# A minibinder against an all-beta domain

The binder covered a stretch of beta-sheet surface rich in aromatic and aliphatic side chains, together with bordering loops and an acidic C-terminal tail. This surface belonged to an alpha-amylase/branching enzyme C-terminal all beta domain-containing protein from Bilateria, of which the sequence below may be one domain.

Target sequence: MICVYNQAFVSARHEGDKVIVFERANVIFVFNFHPTNSYNDYRVAVTSPGKYKIKLDTDEVQFGGHGRLDHNTEFFTEAVPFNDRPHSMMVYLPCRTALVLANEEIDYCY

Starting 63-residue minibinder: SKQKVYAKAKRVGDVINISVKINGDPKDDKGWKKVNVPLLKENGKIDSVKFDLKTNELIIKLQ

Backbone model:
């Protein structure tokens, strides 16, 4: 059985922080448009709990970034509701960076 | 069975095109969900954030 994920949700649009968080199915897009401010522990709302890993990072040198992120880092959610989602996680979010995070531990079939 | 997530990006001028696929064949051109990320400017403001259900694209515009 294959589950189809059609949900899309903008969980954050913070004009002051210059941050947008967008969830499509169980894939999280996090954007920091701020030219100078990086956030050491930015709370990101998610629907599905578990372990998230970086699938794409525009701070890599190939995209003109500074390589500030370790792609072996694992992000674990907390049962702390945030921005109308039941779970959240803390993410290091460099300035001028877009991240794609995904939880590949989610079962598709029963 | 666990989901598999494929992501790739390409820089086109002042935009980074991000493509994400959940399961399926990463060599197939179909089924990719797209995000166009403008390269960040020092004084840019977020002009709009729009998700098009027909095209599965997230479009972010900066001023």
């Amino acid at each position: 059985m294959i589950c189809v994920y059609n949900q899309a949700f903008v969980s954050a649009r913070h004009e002051g922080d210059k941050v947008i968080v967008f969830e499509r199915a169980n894939v999280i897009f996090v954007f920091n448009f701020h030219p100078t401010n990086s956030y050491n522990d930015y709370r990101v709302a998610v629907t599905s709990p578990g372990k998230y890993k970086i699938k794409l990072d525009t701070d890599e040198v190939q995209f003109g970034g500074h390589g500030r992120l370790d792609h072996n880092t694992e992000f674990f959610t907390e049962a702390v509701p945030f921005n109308d989602r039941p779970h959240s996680m803390m993410v290091y979010l460099p300035c001028r960076t877009a991240l794609v995070l995904a939880n590949e531990e989610i079962d598709y079939c029963y | 069975s666990k989901q598999k997530v494929y992501a790739k990006a390409k820089r086109v001028g002042d935009v980074i095109n991000i493509s994400v696929k959940i399961n399926g064949d990463p060599k197939d051109d179909k089924g990719w969900k797209k995000v166009n990320v403008p390269l960040l400017k020092e004084n840019g403001k977020i002009d709009s954030v729009k998700f098009d259900l027909k095209t599965n694209e997230l479009i972010i515009k900066l001023q």

All structures were predicted, and every binding outcome was inferred from them rather than measured. Each variant carried one substitution and was compared with the template, meaning the best design up to that point.

## Strand 3 and the aromatic face

V37F enlarged a valine in binder strand 3 that rested on target F31. The predicted affinity class for V37F was greatly improved, and the variant became the template. The phenylalanine kept target F31 and also reached N32, F33, R96, T97 and A98. Its ring probably filled space that valine was too short to occupy, burying more surface beside the target's own aromatic rings.

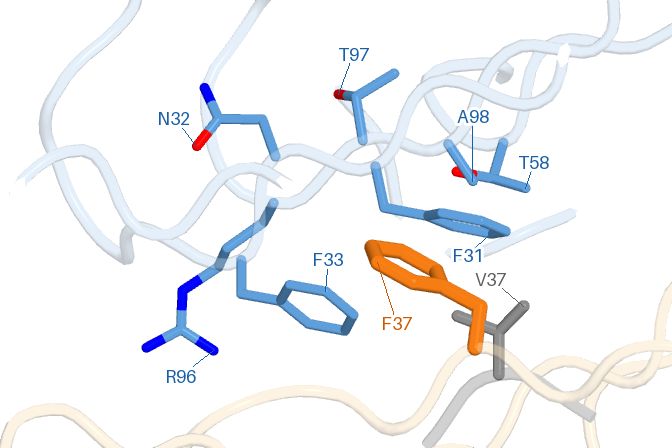
V37F is shown with target F31, N32, F33, R96, T97 and A98, with the old side chain gray, the new one orange and target residues blue. Here and below, any dashes link polar atoms that lie close in one sampled model; the text goes by what most predictions agree on, which may be fewer bonds.

## The N-terminal segment and the acidic tail

K2G removed a binder lysine that formed a salt bridge with target D107, lay against E105 and hydrogen-bonded to the E105 backbone. Where K2G was made, predicted affinity slipped, so the template kept its lysine. Glycine held no steady contact, and binder S1 and Q3 lost hydrogen bonds to the target backbone at Y108, N103 and I106. Losing the positive charge while gaining flexibility may have loosened the whole segment from the tail.

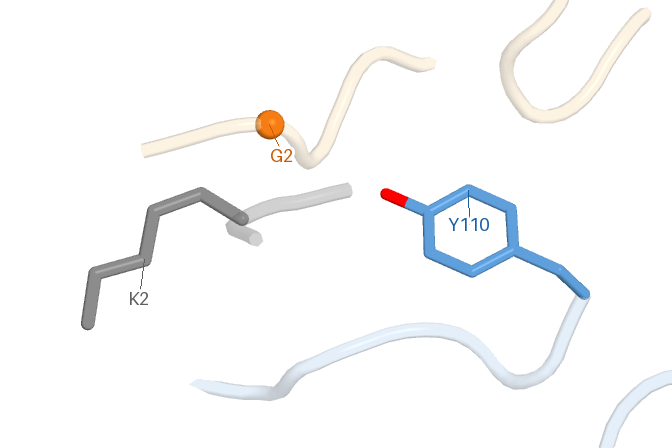
K2G is shown near target Y110, with the old binder laid onto the new pose.

K4Q neutralized a binder lysine that paired with target E104 but also sat near the like charge of target K55. This variant's computed affinity roughly matched the template's, and it was not carried forward. Glutamine found no lasting partner. Binder Q3 lost its contacts with target N103 and Y108, and binder V5 its backbone hydrogen bond to E104. Relief from repulsion may have offset these losses and that of the salt bridge.

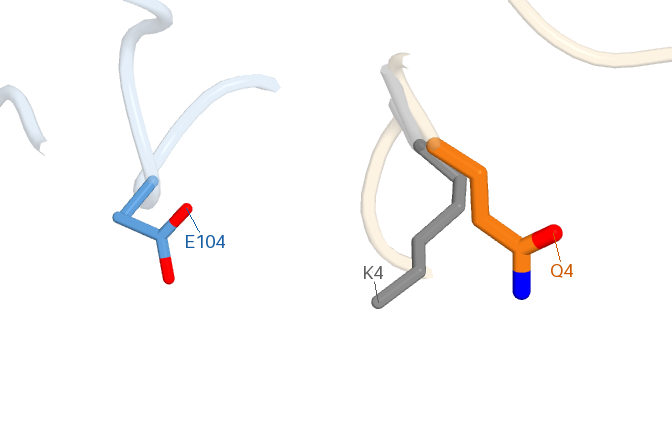
K4Q is shown beside target E104.

## Strand 2

I18E placed a carboxylate in binder strand 2, where isoleucine had leaned on target L56. Versus the template, I18E was predicted to bind far worse and was set aside. The variant could not be placed reliably on the target, so no new contacts could be assigned. A likely cause was the cost of stripping water from a charged group to set it against a nonpolar surface.

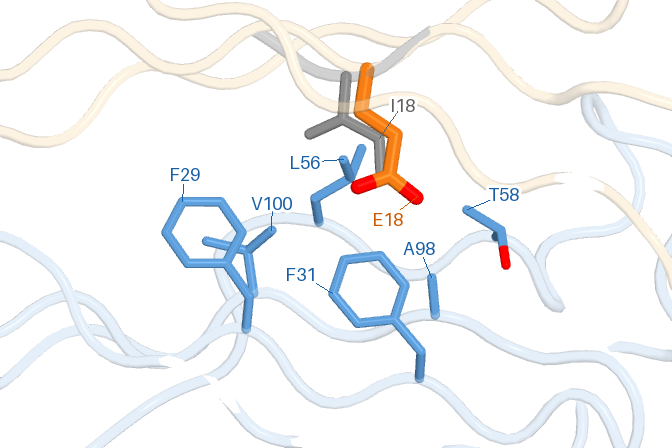
I18E is shown with target F29, F31, L56, T58, A98 and V100.

## Either end of strand 3

L40G removed a side chain from the binder loop after strand 3. The leucine had touched target K18 and F33, and its backbone had hydrogen-bonded to R96. The modeled complex suggested that L40G tightened binding, and it joined V37F in the template. Glycine made no persistent target contact, so the contacts did not explain the gain. One possibility was that it let the loop adopt a less strained conformation.

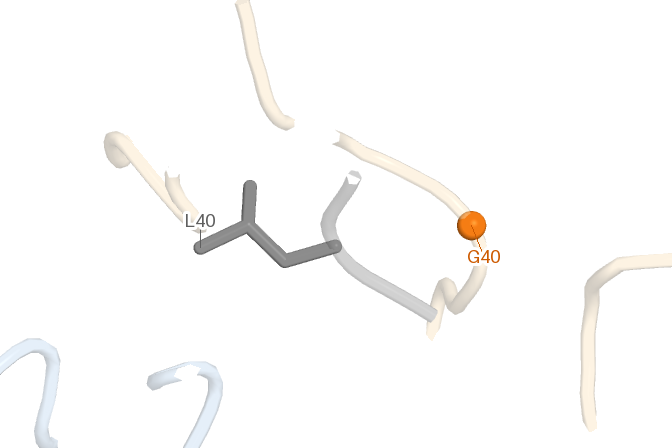
L40G is shown with the old binder laid onto the new pose and no target residue close enough to draw.

K33Q took the charge off a lysine in binder strand 3 that lay against the similarly positive target R24. The predicted affinity class was essentially unaltered, and the template stayed as it was. Glutamine remained against R24 and hydrogen-bonded to it. Elsewhere, contacts formed with target E104 and R13, while others with Y108 and N103 disappeared. Trading repulsion for a hydrogen bond was apparently not enough to matter here.

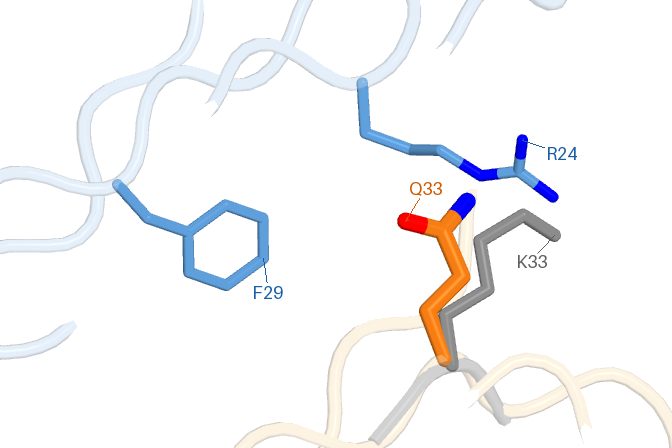
K33Q is shown with target R24 and F29.

## Strands 3 to 5 across the sheet

D47L made a position in binder strand 4 hydrophobic, replacing an aspartate that only grazed target R13. With D47L in place, expected affinity fell, and aspartate was retained. Leucine also only grazed R13, although binder I46 gained contacts with target R13 and E15. These contacts did not account for the decline. Aspartate may have offered a longer-range attraction to the arginine, or simply suited a site near water better.

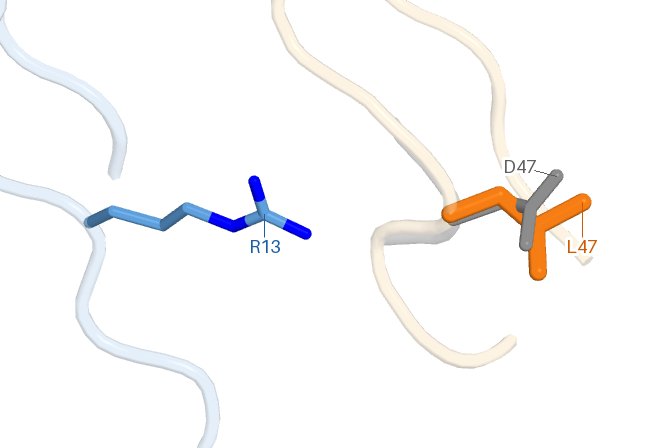
D47L is shown beside target R13.

I46L moved the branch point of a side chain in binder strand 4 that sat on target I20 and F33. The variant's predicted affinity decreased sharply relative to the template, and it was dropped. Leucine kept target I20 but touched R13 instead of F33, while the preceding binder loop gained contacts with target P35 and K18. Since size and hydrophobicity hardly changed, the shape or strand preference of beta-branched isoleucine probably mattered.

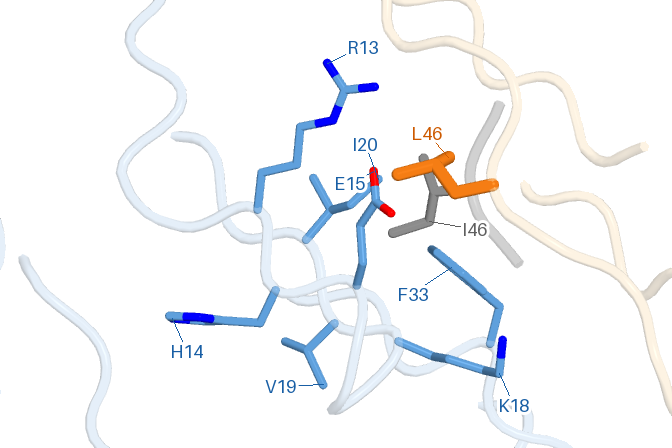
I46L is shown among target residues including R13, E15, K18, I20 and F33.

L62M substituted a flexible, unbranched side chain for a leucine in binder strand 5 that contacted target F33. Against the template, L62M was computed to bind worse and was not kept. Methionine still touched F33, leaving no evident explanation in the contacts. It may have fitted the ring less snugly or given up more freedom of motion on binding.

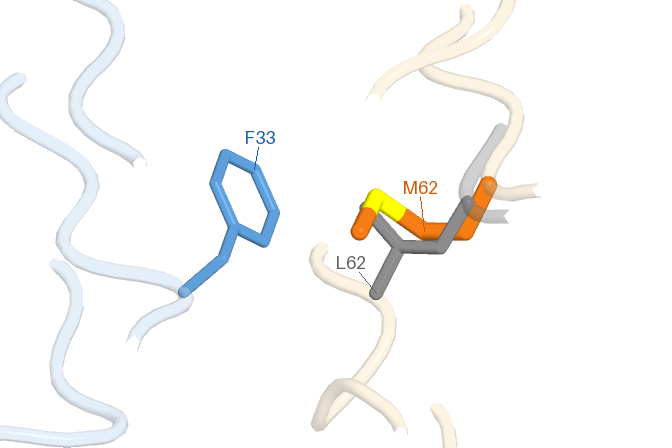
L62M is shown beside target F33.

V35F put an aromatic ring in binder strand 3, where valine had nestled against target F29 and F31. The model suggested that V35F greatly loosened binding, so valine stayed. The ring touched F29 but not F31. Binder Q3 and I22 lost target Y108, and binder N56 its hydrogen bond to R24, while contacts appeared at target F63 and K18. Such scattered changes suggested that this site, unlike binder position 37, could not take a ring without shifting the interface.

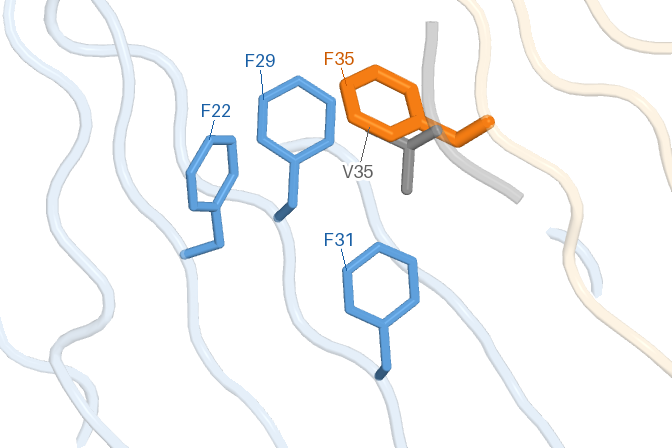
V35F is shown with target F22, F29 and F31.

## The binder's loops

G44P restricted the backbone in the loop before binder strand 4, where glycine had only brushed target K18, F33 and P35. The computed affinity class for G44P improved, and the template now carried it alongside V37F and L40G. Proline settled against target F33 and P35 and made a backbone hydrogen bond with K18. Nearby, binder I46 gave up target F33 and engaged E15. The proline ring probably supplied nonpolar surface while holding the loop in a suitable shape.

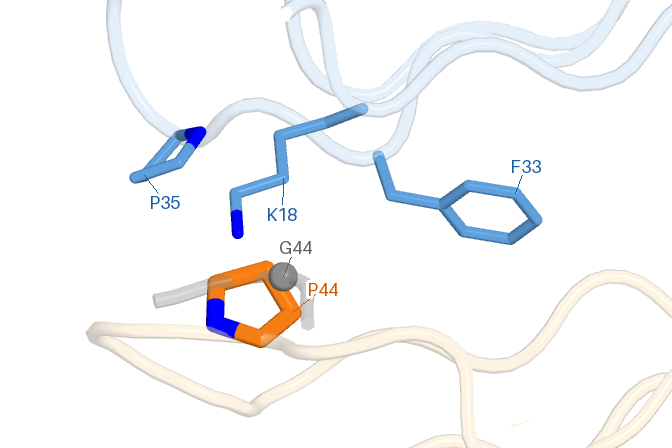
G44P is shown with target K18, F33 and P35.

S1M enlarged the binder's first residue, whose backbone had paired with that of target Y108. Where S1M was made, modeled affinity declined, and serine remained. The methionine backbone bonded to target D107 instead. Binder Q3 lost its hydrogen bonds to target N103 and I106, and binder F37 a contact with T58. The bulkier terminus may have disturbed the alignment of this segment along the tail.

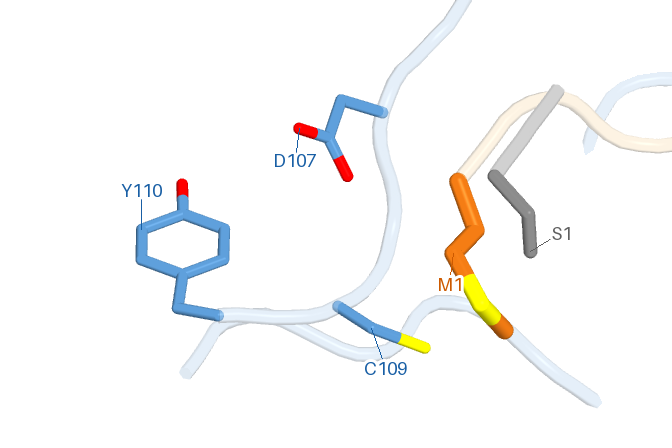
S1M is shown with target D107, C109 and Y110.

## Strands 4 and 2 beside the target's loops

I46K introduced a positive charge where the binder's isoleucine lay against target R13, E15 and I20, with backbone hydrogen bonds to R13 and E15. This variant's expected affinity decreased relative to the template, which kept isoleucine. Lysine made only glancing contact with E15, and contacts shifted around target R96 and F63. Like leucine, it lacked the beta branch that seemed to suit this site, and the nearby glutamate provided no steady salt bridge in return.

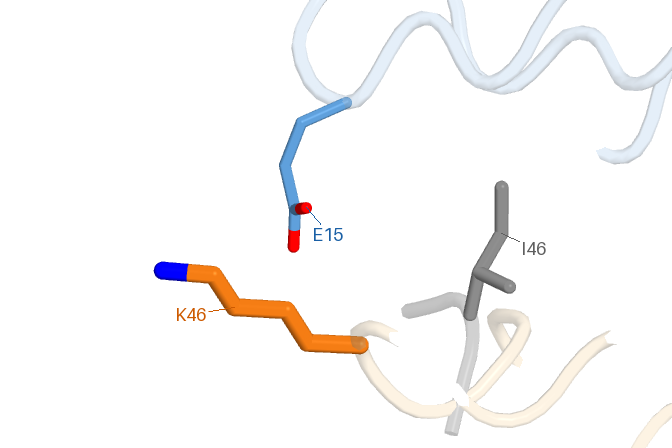
I46K is shown near target E15, with the old binder laid onto the new pose.

I16R replaced an isoleucine in binder strand 2 that rested on target T58. Versus the template, I16R was predicted to bind much worse and was discarded. Arginine kept T58, reached target F63 and hydrogen-bonded to its backbone. However, binder Q3, A7 and F37 lost contacts with target I106, L56 and T58, respectively. Accommodating a long, charged side chain probably cost more than its local interactions repaid.

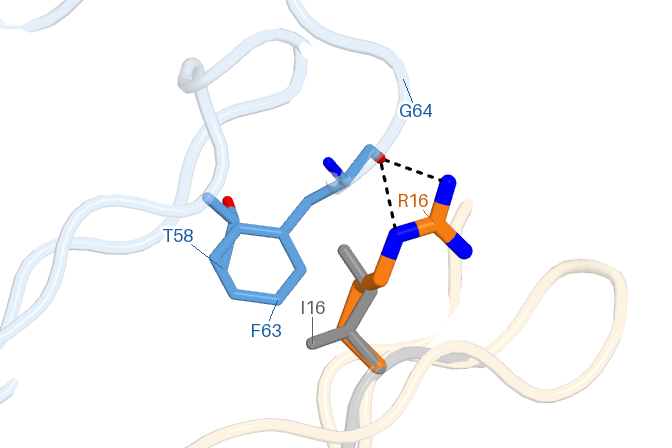
I16R is shown with target T58, F63 and G64.

## Around the target's basic side chains

K33I returned to the binder lysine that lay against target R24 despite their like charges. The modeled complex suggested that K33I strengthened binding, and it entered the template. Isoleucine touched both target R24 and F29, and binder D47 and V49 gained contacts with target R13 and V10, although some contacts elsewhere were lost. Because glutamine had made little difference, charge removal alone seemed an insufficient explanation. A compact, beta-branched residue may also have steadied the strand.

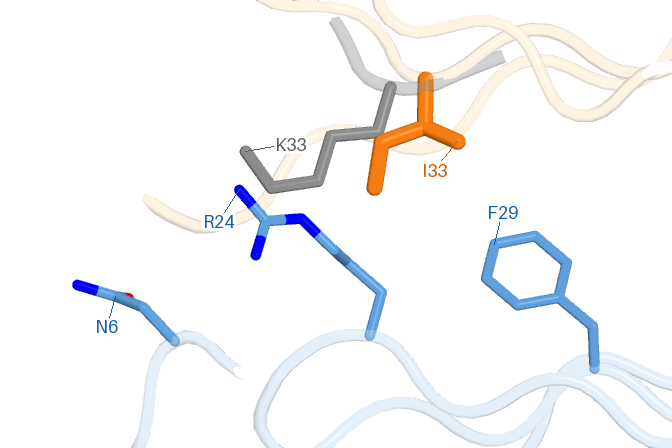
K33I is shown with target N6, R24 and F29.

I33T exchanged that new isoleucine, seated on target R24 and F29, for a smaller and more polar residue. The predicted affinity class for I33T was about the same, and isoleucine stayed in the template. Threonine only skimmed R24 and F29, while binder N56 gained a hydrogen bond to R24. Threonine is also beta-branched, so the result fitted the idea that strand preference mattered more here than close hydrophobic packing.

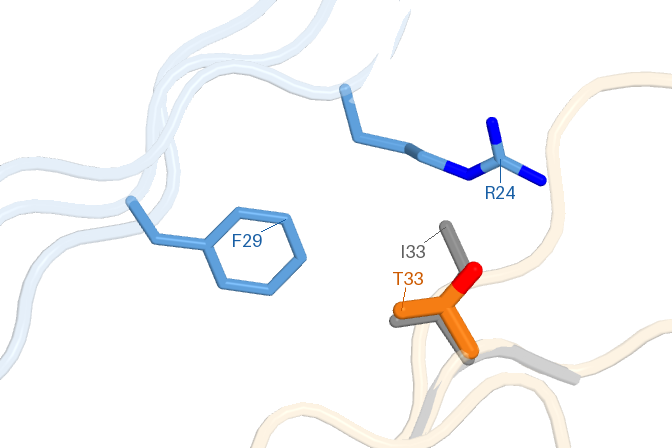
I33T is shown with target R24 and F29.

A7Q lengthened an alanine in binder strand 1 that touched target K55. Where A7Q was made, computed affinity was roughly preserved, and the substitution was not adopted. Glutamine lay along target K55 and L56 and hydrogen-bonded to the K55 backbone. Among other shifts, binder Q3 regained its bond to target N103, while binder V5 lost its backbone bond to K55 and binder K2 its packing against E105. Gains and losses plausibly canceled.

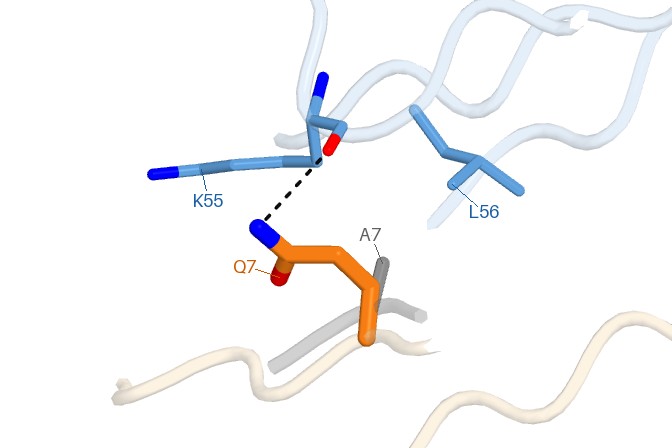
A7Q is shown with target K55 and L56.

K41Y put an aromatic residue in place of a binder loop lysine whose backbone hydrogen-bonded to target R96. The variant's predicted affinity approximately matched that of the template, which was left unchanged. Tyrosine kept the same backbone bond and added no other contact, suggesting that the side chain contributed little to the interface.

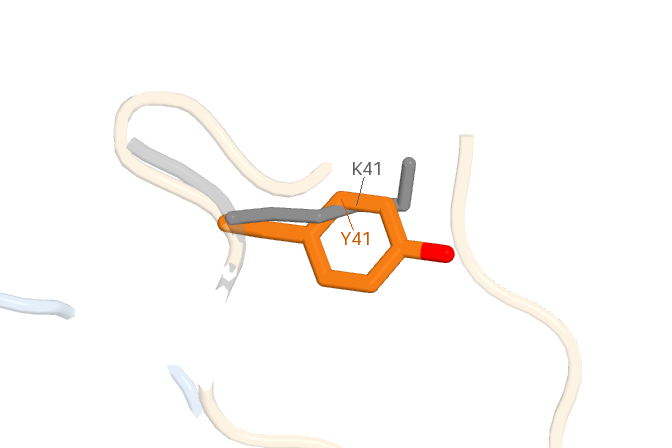
K41Y is shown with no target residue close enough to draw.

## The whole interface

The best design overall combined V37F, L40G, G44P and K33I. It was predicted to bind far better than the starting design, and its interface was modeled with confidence.

Final sequence: SKQKVYAKAKRVGDVINISVKINGDPKDDKGWIKVNFPLGKENPKIDSVKFDLKTNELIIKLQ

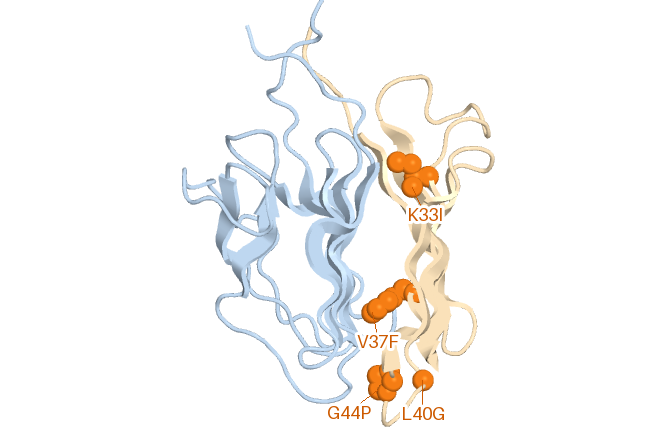
The final complex is shown with the target pale blue, the binder pale orange and the side chains that differ from the start as orange spheres.

The predictions favored a hydrophobic binder face with side chains sized to each site. Binder position 37 did best with phenylalanine, which reached from target F31 and F33 across to R96, T97 and A98. Position 35 preferred valine to a ring, and position 62 leucine to methionine. Isoleucine was favored over the charged residues tried at 16 and 18, and over both leucine and lysine at 46. Binder V5, V20, V49, F51, L58 and I60 also covered the sheet, though none was varied.

Around this core, the predictions favored a beta-branched residue at binder position 33, either isoleucine or threonine, with glycine at 40 and proline at 44. They also favored keeping binder S1 and K2 along the acidic tail and D47 near target R13, whereas positions 4, 7 and 41 tolerated the substitutions tried. The changes most worth avoiding, by predicted affinity, were charge at binder positions 16 and 18, aromatic bulk at 35 and the seemingly conservative move to leucine at 46.